A methionine at the very start of the target chain lay beside a patch of aliphatic side chains on β-strands, bordered by arginines and a lysine. This site belonged to a cupin domain-containing protein from Alicyclobacillus, and the binder was a 118-residue nanobody.

Target sequence: MEVQRDTPERHHAKHTHPTHEILLIVSGSITFHLGEDDYVCTSGDRLYLLVNTLHASIAGEKGCLYVISIK

Starting nanobody: QVQLVESGGGLVQAGGSLRLSCAASGSISSIVLMGWYRQAPGKQRDFLAVIFDNGDTDYADSVKGRFTISRDNAKNTAYLQMNSLKVEDTAVYYCAALLLDPLGQLYWGQGTQVTVSS

Folding the sequences together gives this model.
């Protein structure tokens, strides 16, 4: 398990992982770009990223604290 | 197979204090974090505080300096000490816990009402 704190509007460029990831948004917000869609996640939300899913993200105006579980 | 039970809610006058408890029971593996959230009628759920298994904490800006989260690992219990309560703190307070089990499951309590009167 990994704790990630993104500062306001922090951008993570498009990438993939060789693992499944489950994200829990603890506080703040973050938008994930998957394919042609955006998914806005706020506190208490979970996001499941399948292995090798191309995604990018940008944290909201107050940043985002989230936990990443790798399977 | 895991239950979270909140307690300590109730009616308190503005400026007062309350201490909430959240006890986890059942088939408990390692608890990665415990957190407190609240929801007032007609509003979205707000994050308040989180405590990790290593003791690190984080707080929403609206409660920094007034609220303190702590945990007792031997009892699988988290606490929220709420001081200098305001009428706007009135809400249902929810405990959440993230366990290290295979899917990283998130568990929620049933909620406890906190009402702050002027």
């Amino acid at each position: 398990m990994e704790v990630q704190r993104d500062t306001p509007e922090r951008h993570h460029a498009k990438h993939t992982h060789p693992t499944h990831e489950i994200l829990l948004i603890v506080s703040g917000s973050i938008t994930f770009h998957l394919g042609e869609d955006d998914y806005v996640c706020t506190s208490g939300d979970r996001l499941y990223l399948l292995v090798n899913t191309l995604h990018a993200s940008i944290a909201g105006e107050k940043g985002c604290l989230y936990v990443i579980s790798i399977k | 197979q895991v239950q979270l039970v909140e307690s300590g809610g109730g009616l308190v006058q503005a400026g007062g204090s309350l201490r909430l408890s959240c006890a986890a029971s059942g088939s408990i593996s390692s608890i990665v974090l415990m957190g407190w959230y609240r929801q007032a009628p007609g509003k979205q759920r707000d994050f308040l505080a989180v405590i990790f298994d290593n003791g690190d904490t984080d707080y929403a800006d609206s409660v920094k300096g007034r609220f303190t989260i702590s945990r007792d690992n031997a009892k699988n219990t988290a606490y929220l000490q709420m001081n200098s309560l305001k009428v706007e703190d009135t809400a249902v307070y929810y405990c959440a816990a993230l366990l290290l089990d295979p899917l990283g499951q998130l568990y929620w309590g049933q909620g406890t009402q906190v009402t702050v009167s002027s």

Nothing was measured in the laboratory: structures and outcomes alike were computed. Residues were numbered sequentially along each chain, without an antibody numbering scheme. Each trial mutated the parent sequence, meaning the best nanobody so far.

## Trial 1: L33V and G104R

Leu33 in CDR1 grazed target Leu24, Val26 and Val67, while Gly104 in CDR3 brushed target Met1 and Arg46. Together, L33V and G104R gave a worse predicted binder. No reliable pose emerged, so contacts could not explain the loss.

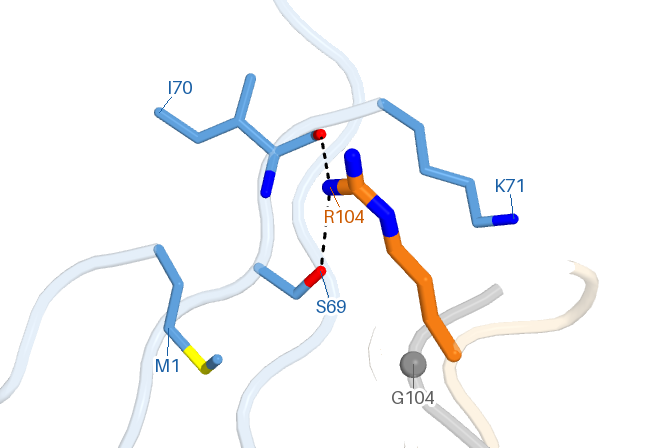
G104R near target Met1, Ser69 and Lys71, with the old residue gray, the new one orange and the target blue. These views use one predicted model apiece and draw its polar contacts as dashes; a bond that most other predictions lack is treated as absent in the text.

## Trial 2: L103F and L106P

In CDR3, Leu103 lightly touched target Ile22, Arg46 and Lys71, and Leu106 rested on target Leu24. With L103F and L106P introduced, binding was predicted to weaken. The variant's placement was uncertain, although proline may have distorted the loop.

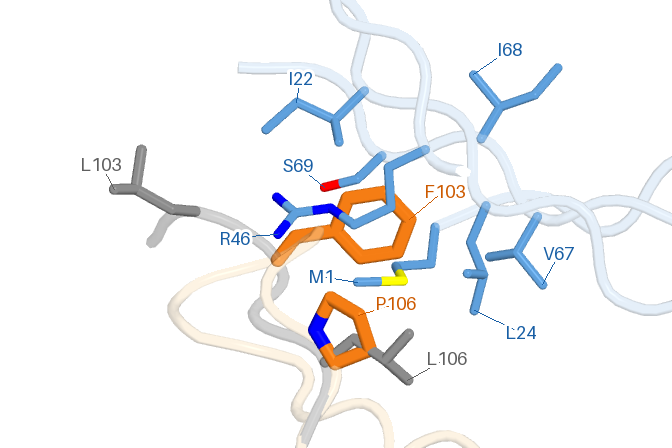
L103F and L106P, laid onto the parent's pose, near target Ile22, Leu24 and Arg46.

## Trial 3: L98K

Leu98 in CDR3 packed against target Met1, Leu24 and Val67. L98K was a predicted improvement and entered the parent sequence. Lysine kept only the Leu24 contact, but binder Leu103 gained packing on target Ile22 and a backbone hydrogen bond to target Arg46, which binder Gln105 also met. The benefit may therefore have come from a resettling of the loop.

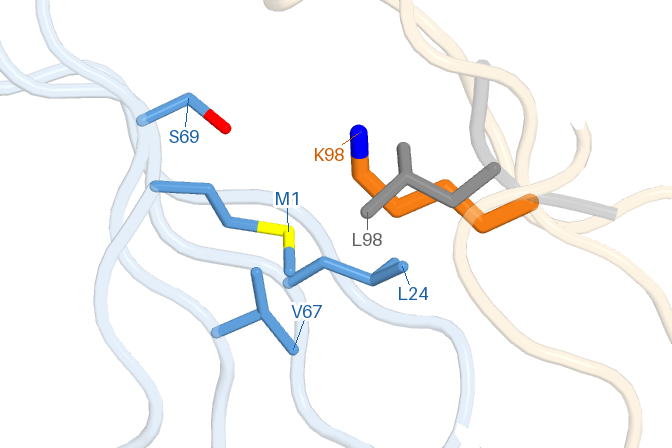
L98K near target Met1, Leu24 and Val67.

## Trial 4: F52Y and G104S

Phe52 in CDR2 lay against target Val3, and binder Gly104 skimmed target Arg46. F52Y with G104S was computed to be beneficial, and both were carried forward. Their own contacts were unchanged, but binder Leu33 and Lys98 now packed on target Val67, and framework Phe47 on target Leu65. This suggested closer seating on the strands, attributable to neither mutation alone.

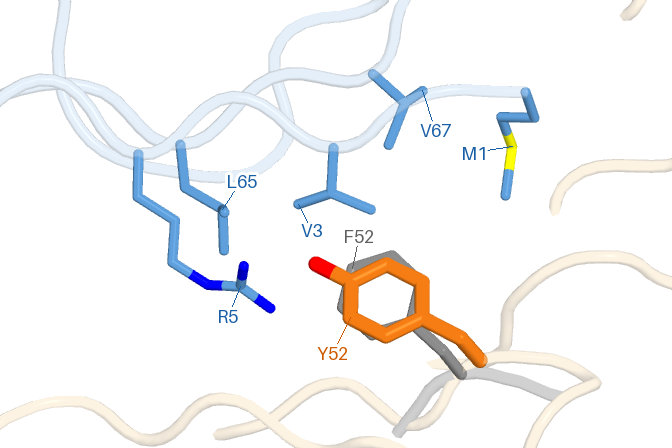
F52Y near target Val3, Arg5 and Leu65.

## Trial 5: P102S and Q105R

In CDR3, Pro102 sat against target Ser69, and Gln105 now only grazed target Arg46. P102S with Q105R sent predicted binding sharply down. No dependable pose remained, possibly because proline's ring had been holding the loop in shape.

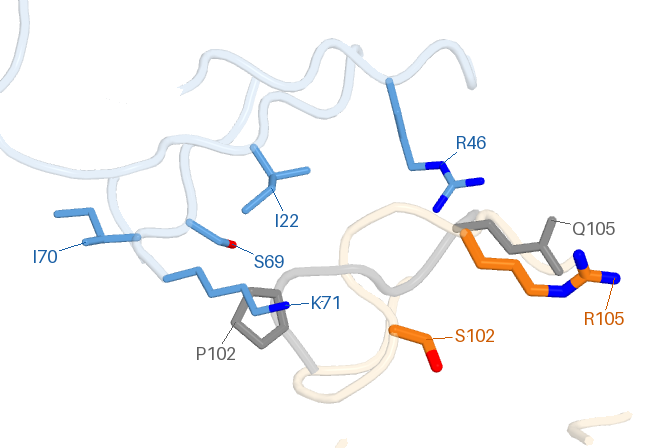
P102S and Q105R, laid onto the parent's pose, near target Arg46 and Ser69.

## Trial 6: L103F and L106I

Binder Leu103 contacted target Ile22 and, through its backbone, Arg46, while binder Leu106 covered target Leu24. L103F and L106I made a far worse predicted binder. The complex could not be modelled with confidence. Both mutations preserved hydrophobicity, which hinted that shape mattered at one or both positions.

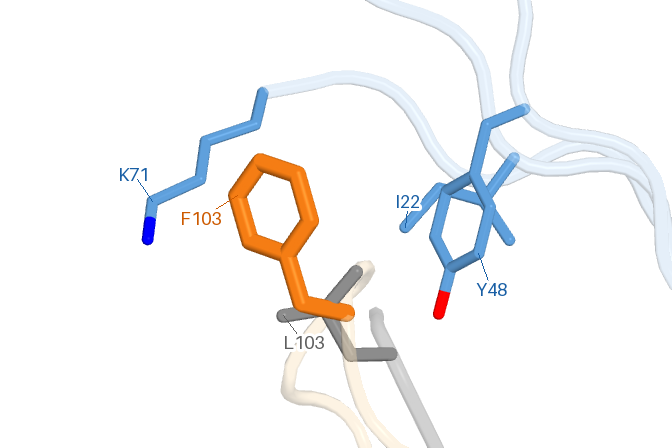
L103F near target Ile22, Tyr48 and Lys71.

## Trial 7: Y52F and P102D

Binder Tyr52 leaned on target Val3, and binder Pro102 on target Ser69. When Y52F and P102D were introduced, binding was expected to weaken greatly. No clear pose was found. Since earlier designs had accommodated Phe52, suspicion fell on the lost proline, though this was not isolated.

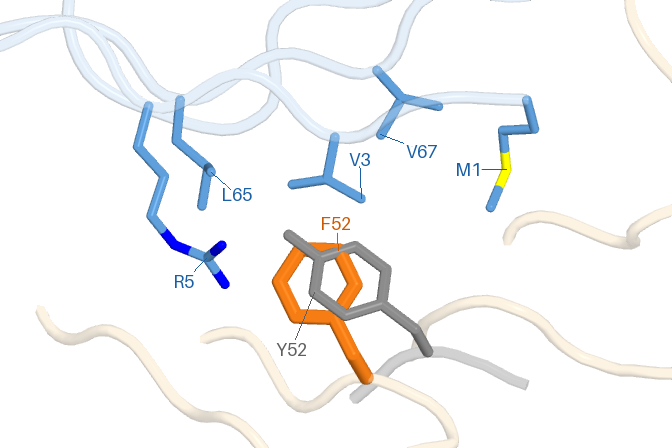
Y52F near target Val3, Arg5 and Leu65.

## Trial 8: Y52L and L106I

Binder Tyr52 and Leu106 met target Val3 and Leu24, respectively. For predicted binding, Y52L with L106I was strongly detrimental. The variant had no trustworthy placement; either losing the aromatic ring or branching the side chain nearer the backbone at 106 could have spoiled the fit.

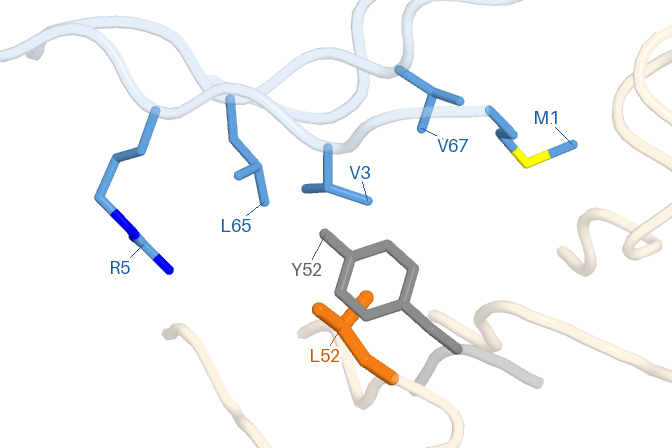
Y52L near target Val3, Leu65 and Val67.

## Trial 9: V32F and L103D

Val32 in CDR1 touched target Met1, while binder Leu103 lay on target Ile22 and hydrogen-bonded to target Arg46. V32F with L103D raised predicted binding, and both joined the parent sequence.

Phe32 spanned target Met1, Val3 and Val67. Asp103 kept the backbone hydrogen bond and exchanged the Ile22 contact for a salt bridge with target Lys71. Binder Lys98 and Leu100 also closed on Met1, although binder Leu33 and Phe47 lost their packing on Val67 and Leu65. Fuller hydrophobic coverage and charge pairing were both plausible contributors.

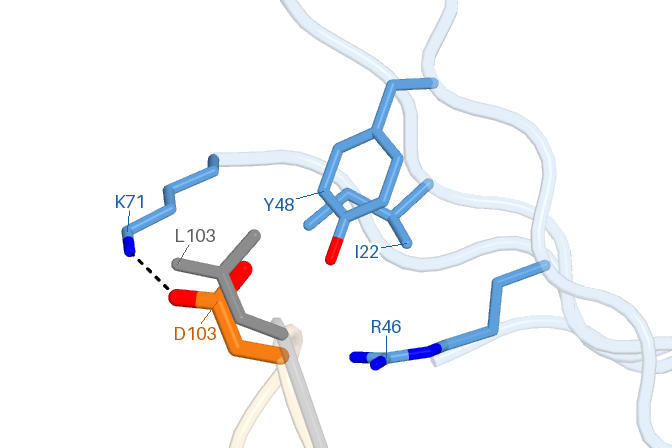
L103D near target Ile22, Arg46 and Lys71.

## Trial 10: K98L and D101S

Binder Lys98 now lay across target Met1, Leu24 and Val67, whereas Asp101 in CDR3 had no steady target partner. K98L with D101S was a large predicted regression. Leu98 kept the same partners, Ser101 found none, and binder Ser104 gained contacts with target Ile22 and Ser69. However, the bridge to target Lys71 disappeared, as did packing between binder Leu106 and target Gly44, suggesting an unfavorable loop shift.

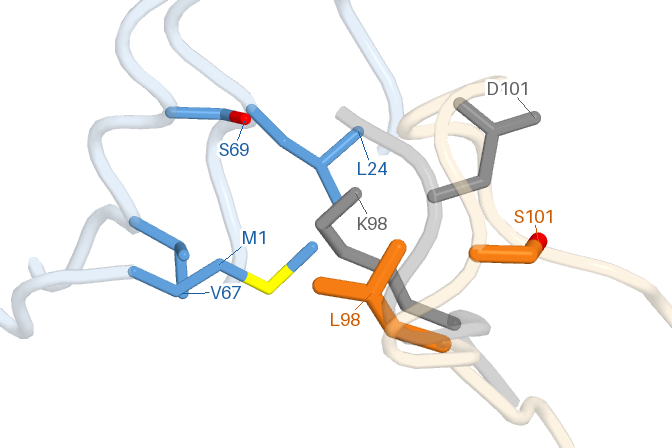
K98L and D101S, with target Met1, Leu24, Val67 and Ser69.

## Trial 11: Y52W and Q105R

Binder Tyr52 rested on target Val3, and binder Gln105 brushed target Arg46. Y52W with Q105R was roughly neutral for predicted binding, and neither was retained. Trp52 additionally reached target Leu65 and Val67, and Arg105 packed on Arg46, but binder Asp58 lost its packing on target Arg5. That loss, or the meeting of like charges, may have offset the added contact.

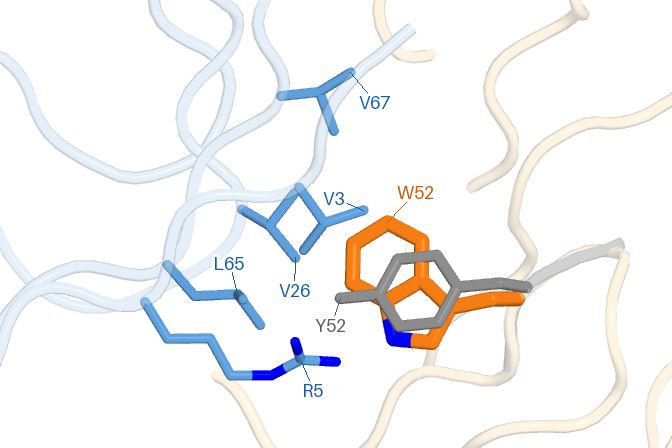
Y52W near target Val3, Arg5, Leu65 and Val67.

## Trial 12: L33D and S104F

Binder Leu33 skimmed target Val26 and Val67, and binder Ser104 just reached target Leu24 and Arg46. With L33D and S104F, predicted binding fell steeply. No reliable pose was obtained. A carboxylate beside valines would be costly to desolvate, and phenylalanine might have crowded the loop.

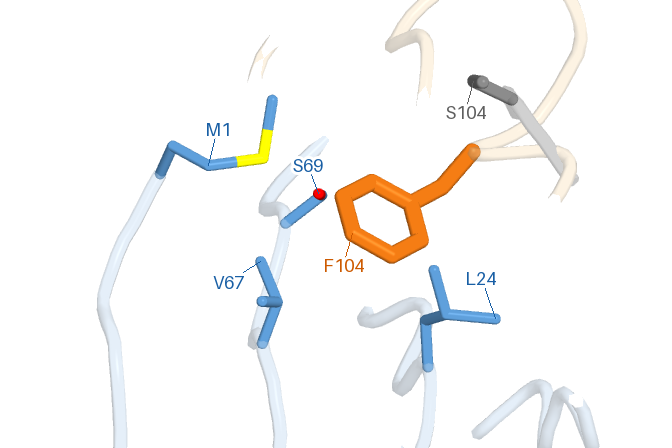
S104F, laid onto the parent's pose, near target Met1, Leu24 and Ser69.

## Trial 13: K98L and D103L

Binder Lys98 contacted target Met1, Leu24 and Val67, while binder Asp103 engaged target Arg46 and Lys71. Reverting both, through K98L and D103L, gave a worse predicted binder. The packing at 98 and the backbone hydrogen bond survived. The likely costs were the lost salt bridge and the withdrawal of binder Leu106 from target Gly44.

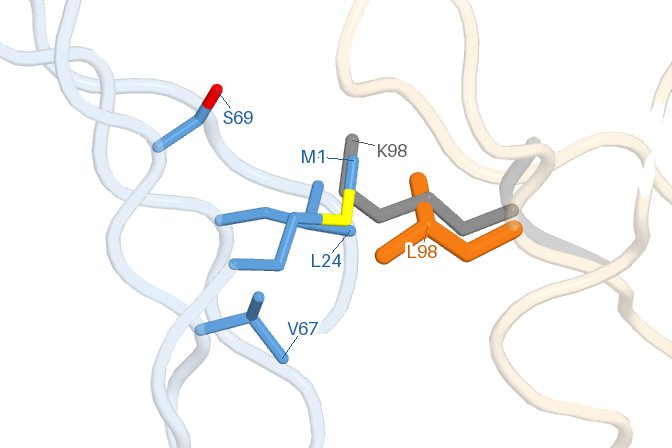
K98L near target Met1, Leu24 and Val67.

## Trial 14: P102L

Binder Pro102 packed against target Ser69. With P102L alone, binding was predicted to weaken. Leucine left Ser69 and only grazed target Ile22 and Lys71, while binder Ser104 and Gln105 gained packing on target Ile22 and Arg46, respectively. Since serine and aspartate here had also accompanied losses, proline's particular geometry seemed to matter.

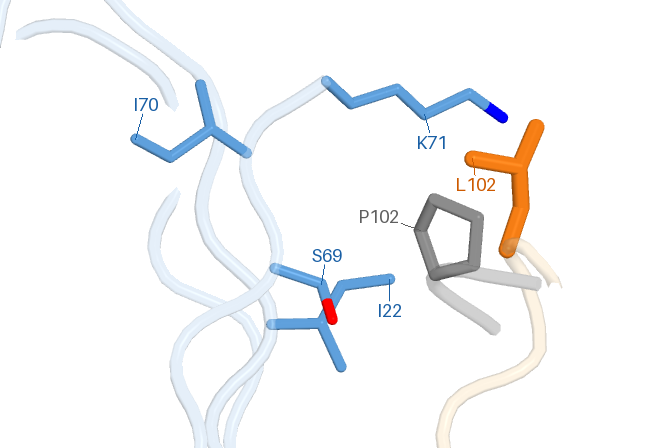
P102L near target Ile22, Ser69 and Lys71.

## Trial 15: L33F and D103S

Binder Leu33 lightly touched target Val26 and Val67, and binder Asp103 paired with target Lys71. L33F with D103S was a predicted step back from the parent sequence. Phe33 packed on target Leu24, Val26 and Val67, while Ser103 kept only the backbone bond to target Arg46. The extra packing apparently did not make up for the salt bridge.

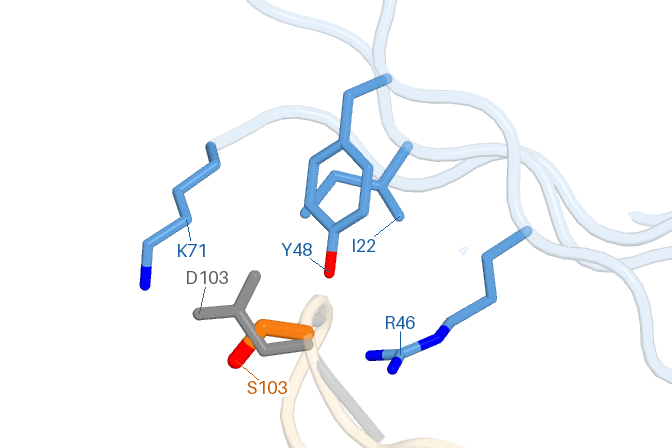
D103S near target Ile22, Arg46 and Lys71.

## Trial 16: Y52V and K98M

Binder Tyr52 covered target Val3, and binder Lys98 met target Met1, Leu24 and Val67. Y52V with K98M was computed to be highly detrimental. Val52 scarcely reached Val3, although Met98 kept lysine's partners and binder Ser104 gained a hydrogen bond to target Ser69. The Lys71 bridge was lost, along with packing by binder Asp58 on target Arg5 and binder Leu106 on target Gly44. Either mutation could have unsettled these outlying contacts.

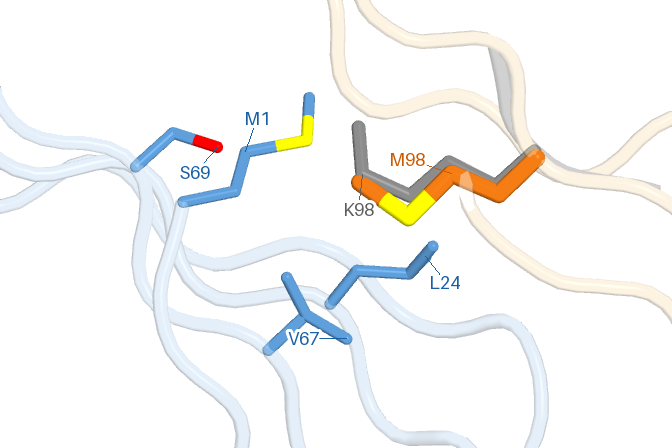
K98M near target Met1, Leu24 and Val67.

## What the target asked of a binder

The best design came from trial 9 and carried V32F, F52Y, L98K, L103D and G104S. Its predicted binding was far better than that of the starting nanobody, and its interface was modelled with moderate confidence.

Final nanobody: QVQLVESGGGLVQAGGSLRLSCAASGSISSIFLMGWYRQAPGKQRDFLAVIYDNGDTDYADSVKGRFTISRDNAKNTAYLQMNSLKVEDTAVYYCAAKLLDPDSQLYWGQGTQVTVSS

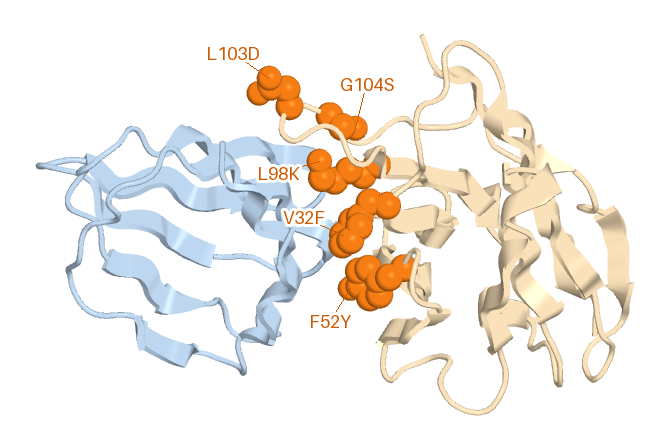
The final complex, with the target pale blue, the binder pale orange and the side chains that differ from the start as orange spheres.

The predictions favored broad coverage of the target's aliphatic patch, with binder Phe32 and Leu100 on Met1, Leu106 on Leu24, and a large aromatic residue at 52, tyrosine or perhaps tryptophan, on Val3. Lysine was preferred at binder position 98, although leucine and methionine reached the same partners, so direct packing did not explain the preference. Binder Tyr37, Phe47 and Val50 gathered around target Val26, and binder Asp58 formed a salt bridge with target Arg5, but none of these was varied.

At the edge of the patch, the predictions favored binder Pro102 against target Ser69, and an aspartate at 103 that paired with target Lys71 while its backbone hydrogen-bonded to target Arg46. They argued against replacing Pro102 or Lys98. Less certainly, because the mutations came in pairs, they also disfavored removing the charge at 103, placing aliphatic residues at 52, altering Leu106, or introducing an acid at 33 or bulk at 104.